Antibody recognition of a molybdopterin synthase sulfur carrier subunit

The surface covered by this antibody Fv is a largely hydrophobic patch of strands, the adjoining loops and a C-terminal tail ending in two glycines. It belongs to the molybdopterin synthase sulfur carrier subunit of Acidobacteriota. Nothing here is measured: structures and outcomes alike are computed predictions.

Target: MTAKILTFSCQGDTTILEYDPATADMDEVNRVVAEYEAKTGAQPFDVATGERIEKITREQNEVLMVHPIAGG

Starting binder: VH: QVQLVQSGAEVKKPGSSVKVSCKASGYNFVFYLINWVRQAPGQGLEYLGIIDLLQDEINYNEKFKGRVTITADKSTSTAYMELSSLRSEDTAVYYCARINEPYVPGSEYESVWGQGTMVTVSS VL: DVVMTQSPLSLPVTLGQPASISCRSSQSLVDEIHGTLLYWFQQRPGQSPRRLIYQVSNRDSGVPDRFSGSGSGTDFTLKISRVEAEDVGVYYCMQGSDWPITFGQGTKLEIK

Predicted structure:
Amino acid sequence: MTAKILTFSCQGDTTILEYDPATADMDEVNRVVAEYEAKTGAQPFDVATGERIEKITREQNEVLMVHPIAGG
Amino acid sequence: QVQLVQSGAEVKKPGSSVKVSCKASGYNFVFYLINWVRQAPGQGLEYLGIIDLLQDEINYNEKFKGRVTITADKSTSTAYMELSSLRSEDTAVYYCARINEPYVPGSEYESVWGQGTMVTVSS
Amino acid sequence: DVVMTQSPLSLPVTLGQPASISCRSSQSLVDEIHGTLLYWFQQRPGQSPRRLIYQVSNRDSGVPDRFSGSGSGTDFTLKISRVEAEDVGVYYCMQGSDWPITFGQGTKLEIK
């Protein structure tokens, strides 16, 4: 089973990271996400629940990095 | 099918308030912005505000100086816009719309507008 | 607020002929993350508006290919290659780059 960290851009969806949630190093997954967050200002949301998440766990199948809305 | 259905036309006196509802169906309500736009008779389009249901953020057009309140009920997939201290120049058709780029991967590029709600302010 | 200036404001066109509508913004609409945030809308008589073009030049689903958008920075154009009777209505440009989101004044397209 593959979990994904995704973002939406003006050209469509982009996969930031794919990993196996059963075996992945979750500290490394969270480090990659934190680096993306710091670079872009985007924040992680659980696609299944629509909730902002602080730390990605093995329970997420898809995470969407949501950028601040344009113009504001 | 994706729809936004608005509440019916209203006739109001100056100084009162109006609250327009916008019921969404056919898509995941939380993942899309809801825009509120109005159009006075024979005039152009003007933004009132935007609600981001995913990030729980609201932007208001400062032209209205706090007279606009935008809310939503996620459990019923319904957005609301309330305009207070009504004036005759607030007479307009009020629209809710899904216009902005979606947060959801693979979403189609189209706008969805409510049918409009005529609000008439007269003494 | 970003001012969006359309010209012409009234556009009588002979059926089957091309039409062109200009829109100019008071500042650049380029956003590094979200693209160039210039949009075109059509409002047919008695109807809600609909989007035709997003991010300068991309047609929305179901929009005929006789509609095209172009431009960059602050200067943008909507073209209709051959005007049809169903194209009658008011056309608006809109910027999404800076709050509040603002529209042009509208261009009323009529068949003469």

Numbering is sequential along each chain. Binder residues are marked heavy or light, and all others are the target's. Each mutant is made from and compared with the baseline, the best design so far.

For light isoleucine 33 to asparagine, we expect weaker binding than the baseline's. The isoleucine rests against His67, and the mutant cannot be placed reliably. A polar amide may be a poor substitute for that packing.

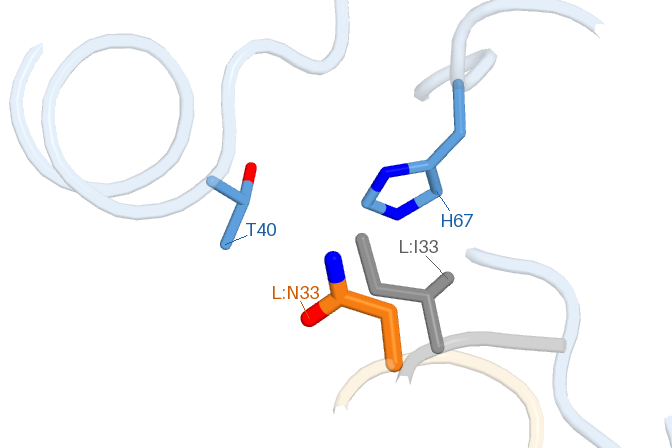
Light isoleucine 33 to asparagine near Thr40 and His67, with the old side chain gray, the new orange and target residues blue. Throughout, dashed lines are the polar contacts of just the one model drawn; the text goes by what most predictions agree on, which may be fewer bonds.

If light tryptophan 99 to leucine goes ahead, the baseline is predicted to be outperformed. A backbone hydrogen bond with Gly71 gives way to packing on the same residue, suggesting that a smaller hydrophobic group fits the tail better. The edit is kept.

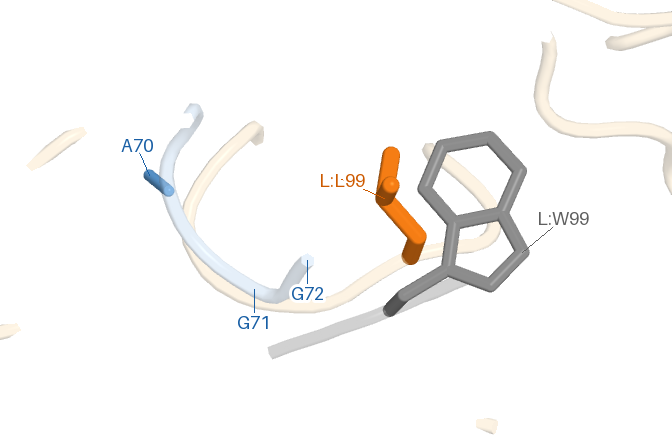
Light tryptophan 99 to leucine, with Ala70, Gly71 and Gly72.

With light histidine 34 to glutamine, the modelled complex holds less tightly than the baseline. Histidine hydrogen-bonds to the Pro68 backbone and lies against Ile69 and Ala70. Glutamine only grazes Ser9 and Cys10, apparently leaving the tail less supported.

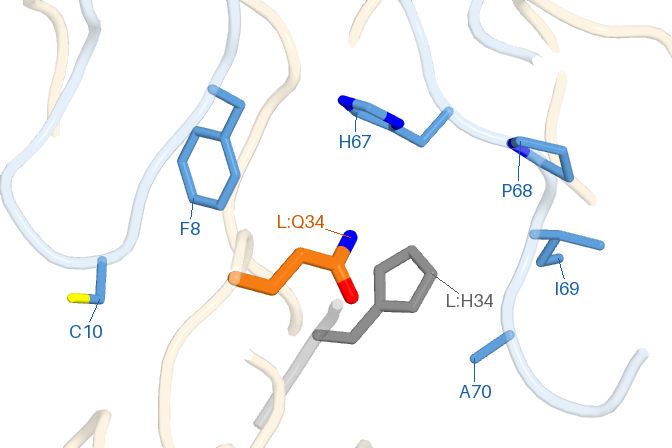
Light histidine 34 to glutamine, with Cys10, Pro68, Ile69 and Ala70.

The light leucine 37 to aspartate mutant shows reduced predicted binding. The leucine only brushes Ala70, and no dependable arrangement emerges for the mutant. The cost may lie in bringing a charge near the nonpolar tail.

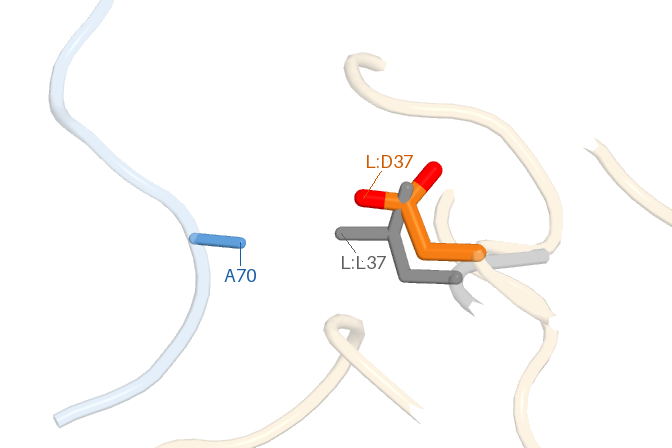
Light leucine 37 to aspartate, with Ala70.

Changing light glycine 35 to glutamine sharply lowers predicted affinity. The glycine has no lasting target contact and the mutant's placement is uncertain, so contacts offer no explanation. The loop may need glycine's small size or backbone freedom.

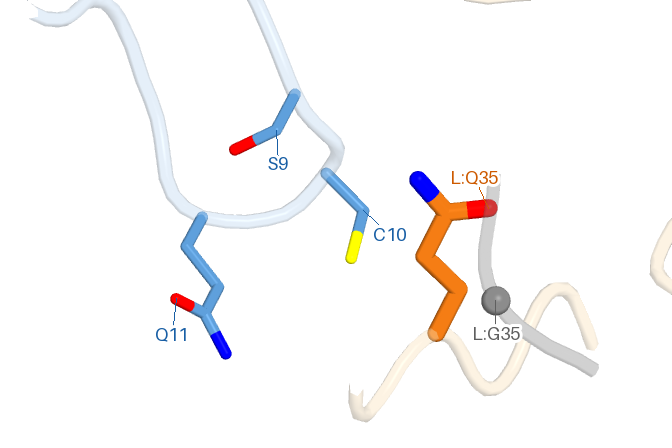
Light glycine 35 to glutamine, with Ser9, Cys10 and Gln11.

Carrying heavy isoleucine 50 to aspartate, the binder is expected to attach far less firmly. The isoleucine just reaches Ile69, and the mutant finds no convincing fit. Burying a carboxylate beside that hydrocarbon side chain would plausibly be costly.

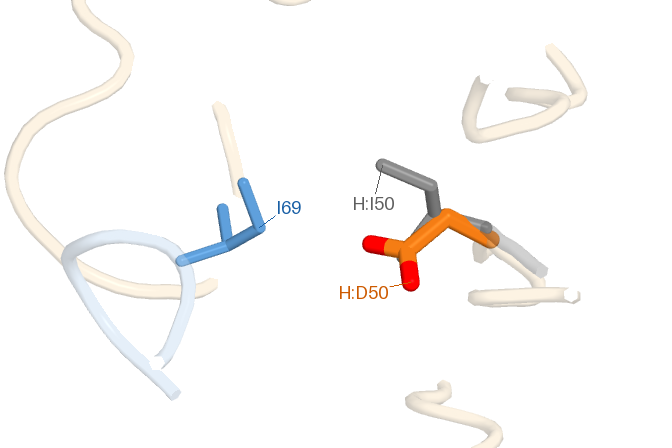
Heavy isoleucine 50 to aspartate, with Ile69.

For heavy leucine 54 to threonine, heavy glutamate 101 to asparagine and light serine 97 to methionine together, we expect much weaker binding. In the baseline, the leucine covers Phe45, Gly50 and Val66, the serine shares a backbone hydrogen bond with Gly71, and the glutamate has no steady partner. The mutant cannot be positioned with confidence, and no edit can be singled out.

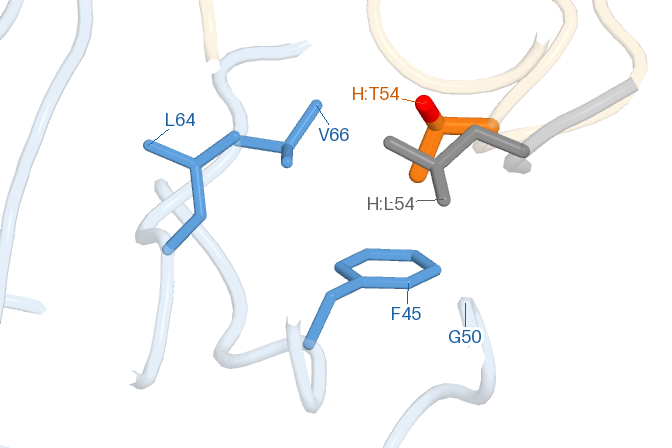
Heavy leucine 54 to threonine, with Phe45, Gly50, Leu64 and Val66.

If heavy glycine 106 to arginine goes ahead, the baseline is predicted to be far outperformed. The glycine makes no consistent contact in the baseline, whereas arginine hydrogen-bonds to the Cys10 backbone. Its reach and hydrogen-bond donors probably suit this loop. The edit is carried forward.

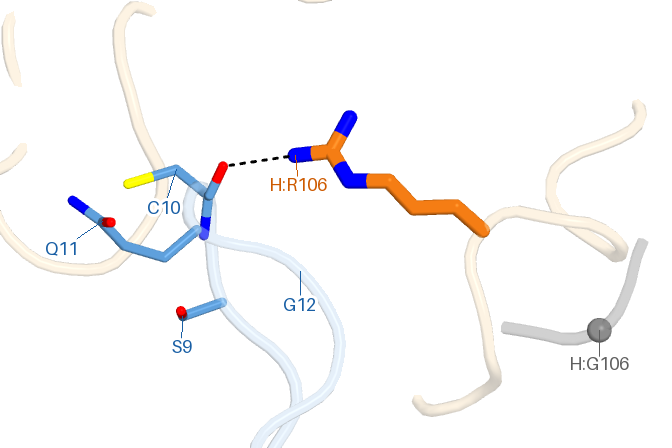
Heavy glycine 106 to arginine, with Ser9 through Gly12 and the old binder laid onto the new pose.

With heavy tyrosine 103 to valine, the modelled complex holds far less tightly. Tyrosine packs against Val66, which valine scarcely reaches. Heavy Arg106 gains a salt bridge to Asp13, but other heavy residues lose Val47, Gly50 and Val66, so the ring may help seat the neighbouring loops.

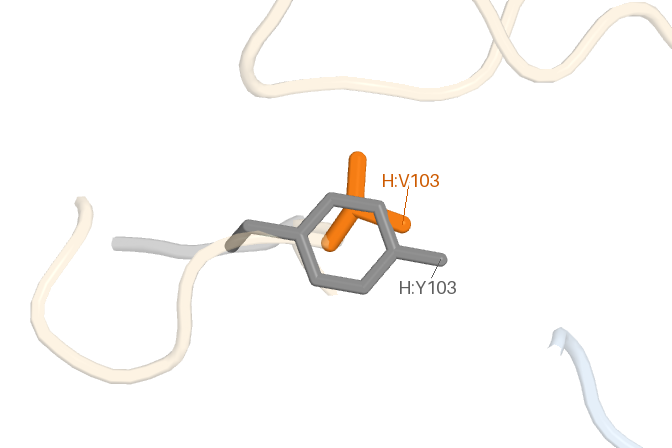
Heavy tyrosine 103 to valine, with the old binder laid onto the new pose.

The mutant combining heavy tyrosine 103 to phenylalanine, heavy arginine 106 to glutamine and light isoleucine 33 to leucine shows greatly reduced predicted binding. Phenylalanine keeps Val66 and leucine keeps His67, but heavy 106 and light 33 lose their hydrogen bonds to Cys10. Release of that loop is a plausible cause, though the edits are not separated.

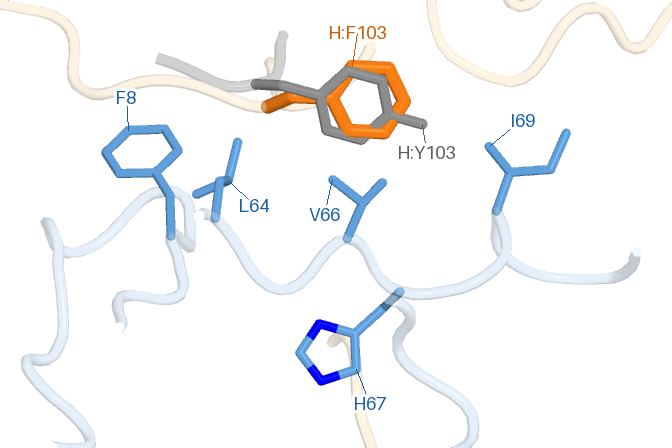
Heavy tyrosine 103 to phenylalanine, with Phe8, Leu64 and Val66.

Introducing heavy tyrosine 103 to glutamine, light aspartate 31 to glycine and light leucine 99 to valine lowers predicted affinity steeply. Glutamine only skims Val66, glycine gives up a faint touch on Ala70, and valine loses the packing on Gly71. Heavy Arg106 also releases Cys10. The blame cannot be apportioned.

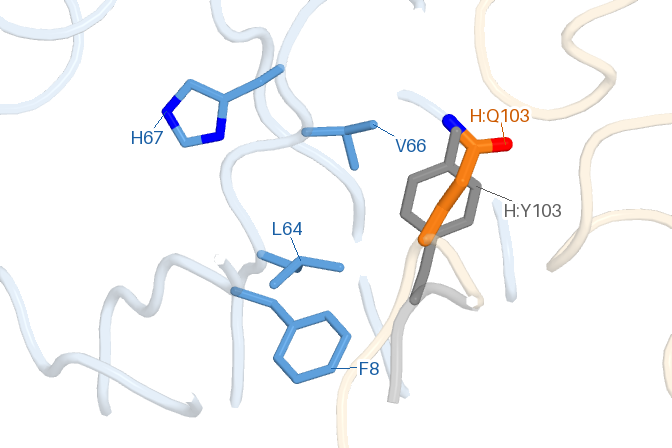
Heavy tyrosine 103 to glutamine, with Phe8, Leu64 and Val66.

Carrying light glycine 96 to alanine, the binder is expected to attach about as firmly as the baseline. Either residue only grazes Ala70, so a methyl group seems tolerated without adding anything. The baseline keeps glycine.

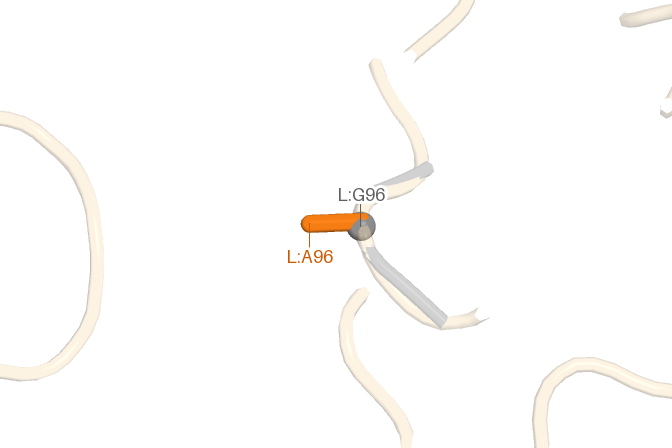
Light glycine 96 to alanine in close-up.

For heavy aspartate 52 to leucine, heavy glutamine 55 to arginine and heavy tyrosine 109 to arginine together, we expect stronger binding. Leucine settles against Ile69, which aspartate hardly reaches. At heavy 55, glutamine meets Val66 and the His67 backbone, whereas arginine hydrogen-bonds to the Gly41 and Val66 backbones and lies along Gln43, Phe45 and Val66 through Pro68. Heavy 109 gains only a glancing contact with Phe8.

Elsewhere, heavy Glu57 engages Pro68 and Ile69, while heavy Tyr103 leaves Val66 and contacts with Val47 and Gly50 lapse. The grip appears to move toward the tail, though no edit can claim the gain alone. All three join the baseline.

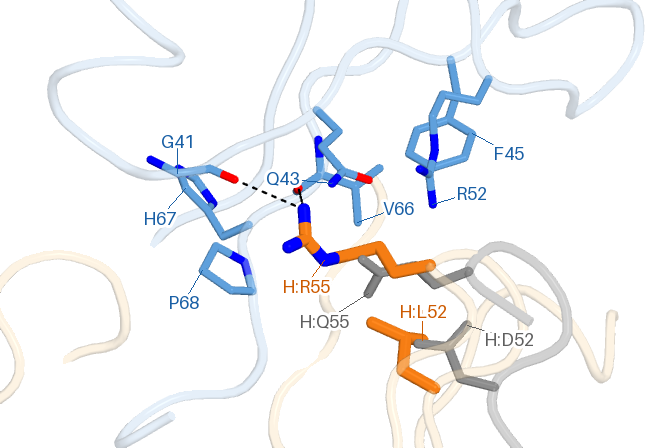
Heavy glutamine 55 to arginine and heavy aspartate 52 to leucine, with Gly41, Phe45, Val66 and Pro68.

If heavy proline 105 to serine goes ahead, the baseline is predicted to be much the better binder. Proline nestles among Leu6, Thr7, Phe8 and Leu64, while serine merely brushes Asp13. A small polar group probably cannot cover this hydrophobic patch. Heavy Tyr103 also loses its hold on Ile69 and Ala70.

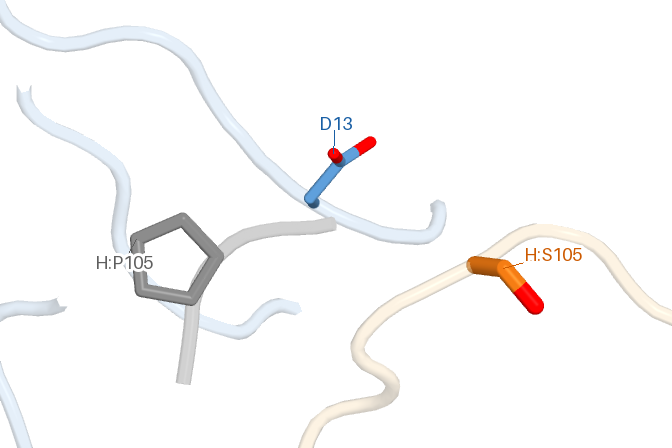
Heavy proline 105 to serine, with Asp13 and the old binder laid onto the new pose.

With heavy leucine 54 to methionine, light isoleucine 33 to leucine and light leucine 99 to arginine, the modelled complex holds far less tightly. Methionine adds Gly50, and arginine reaches Gly72 and trades packing on Ile69 for a hydrogen bond to its backbone. Light 33, however, loses Thr40 and its backbone bond with Cys10, and heavy Tyr103 leaves His67 and Ile69. The losses seem to outweigh the gains, but which edit is responsible is unresolved.

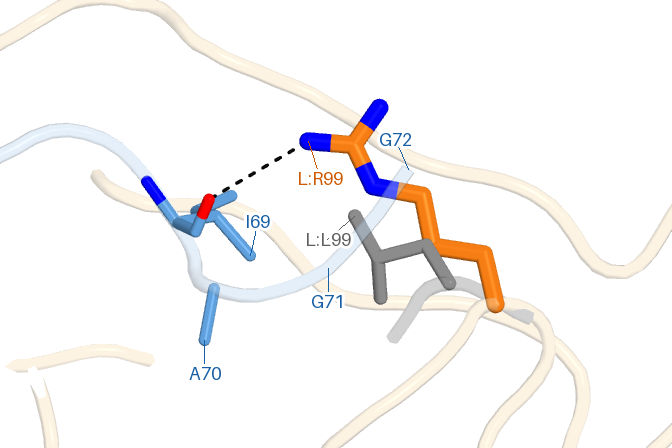
Light leucine 99 to arginine, with Ile69 through Gly72.

The heavy glutamate 57 to glycine mutant shows greatly reduced predicted binding. Glutamate lies against Pro68 and Ile69 and hydrogen-bonds to the Ile69 backbone. Glycine retains only a trace of contact, and heavy Ile50 also loses Ile69, suggesting that the glutamate pins the tail.

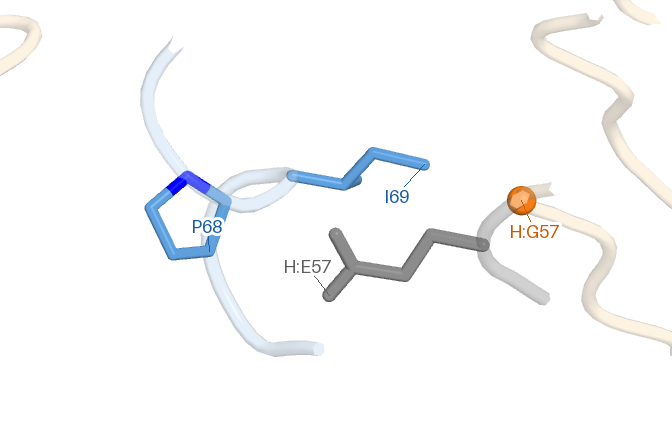
Heavy glutamate 57 to glycine, with Pro68 and Ile69.

Changing heavy proline 105 to tyrosine sharply lowers predicted affinity. Tyrosine keeps Phe8 and reaches Val47 but abandons Leu6, Thr7 and Leu64, and light Ile33 loses its bond to Cys10. Taken with serine, this suggests that proline's compact, rigid ring is what fits.

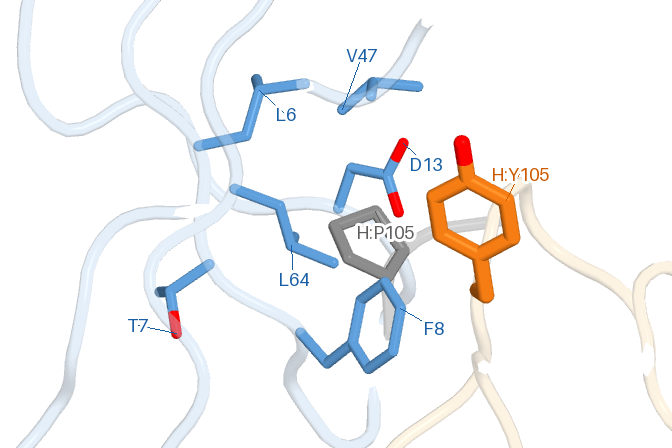
Heavy proline 105 to tyrosine, with Leu6, Phe8, Val47 and Leu64.

Carrying heavy glutamate 57 to tryptophan, the binder is expected to attach far less firmly. Tryptophan still rests on Ile69, but the hydrogen bond and the Pro68 contact disappear, and the binder shifts on the target. Like glycine, it seems unable to replace glutamate's polar anchoring.

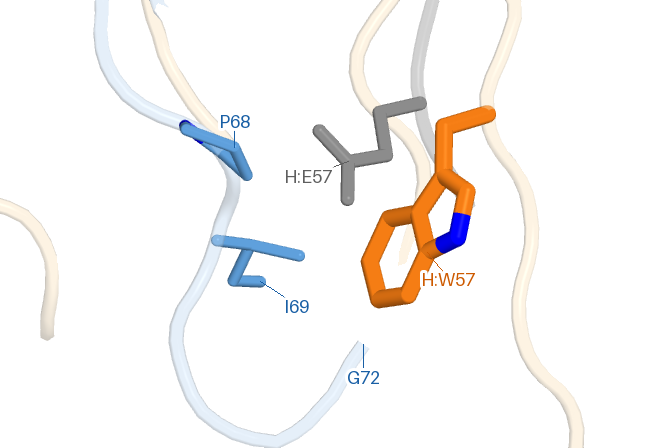
Heavy glutamate 57 to tryptophan, with Pro68, Ile69 and Gly72.

The best design of the series, predicted to bind far better than the start, carries light Leu99 and heavy Leu52, Arg55, Arg106 and Arg109. Its interface is modelled with confidence.

Final binder: VH: QVQLVQSGAEVKKPGSSVKVSCKASGYNFVFYLINWVRQAPGQGLEYLGIILLLRDEINYNEKFKGRVTITADKSTSTAYMELSSLRSEDTAVYYCARINEPYVPRSERESVWGQGTMVTVSS VL: DVVMTQSPLSLPVTLGQPASISCRSSQSLVDEIHGTLLYWFQQRPGQSPRRLIYQVSNRDSGVPDRFSGSGSGTDFTLKISRVEAEDVGVYYCMQGSDLPITFGQGTKLEIK

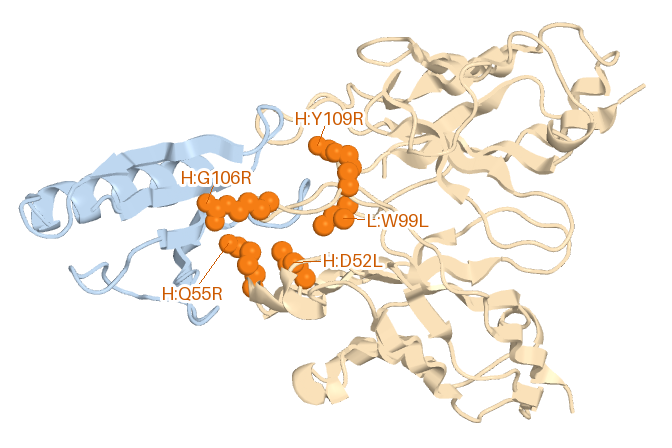
The final complex, with the target pale blue, the binder pale orange and side chains that differ from the start as orange spheres.

The predictions favor a binder that surrounds the tail's side chains with hydrocarbon and hydrogen-bonds to its backbone. Heavy Leu33, Ile50 and Leu52 and light Leu99 gather around Ile69, and light His34 rests on Ala70. Heavy Glu57, heavy Tyr103 and light Ser97 bond to the backbones of Ile69, Ala70 and Gly71 respectively.

On the strands, they favor compact nonpolar residues: heavy Pro105 against Phe8 and Leu64, and heavy Leu54 against Phe45 and Val66. Long hydrogen-bond donors suit the margins, where heavy Arg55 reaches the target backbone and heavy Arg106, in the final model, bonds to Asp13 and forms a salt bridge with Glu62. Light Ile33 links Cys10 and His67.

They disfavor aspartate at heavy 50 or light 37, amide side chains at light 33 to 35, valine in place of the ring at heavy 103, and either smaller or bulkier replacements for heavy Glu57 and heavy Pro105.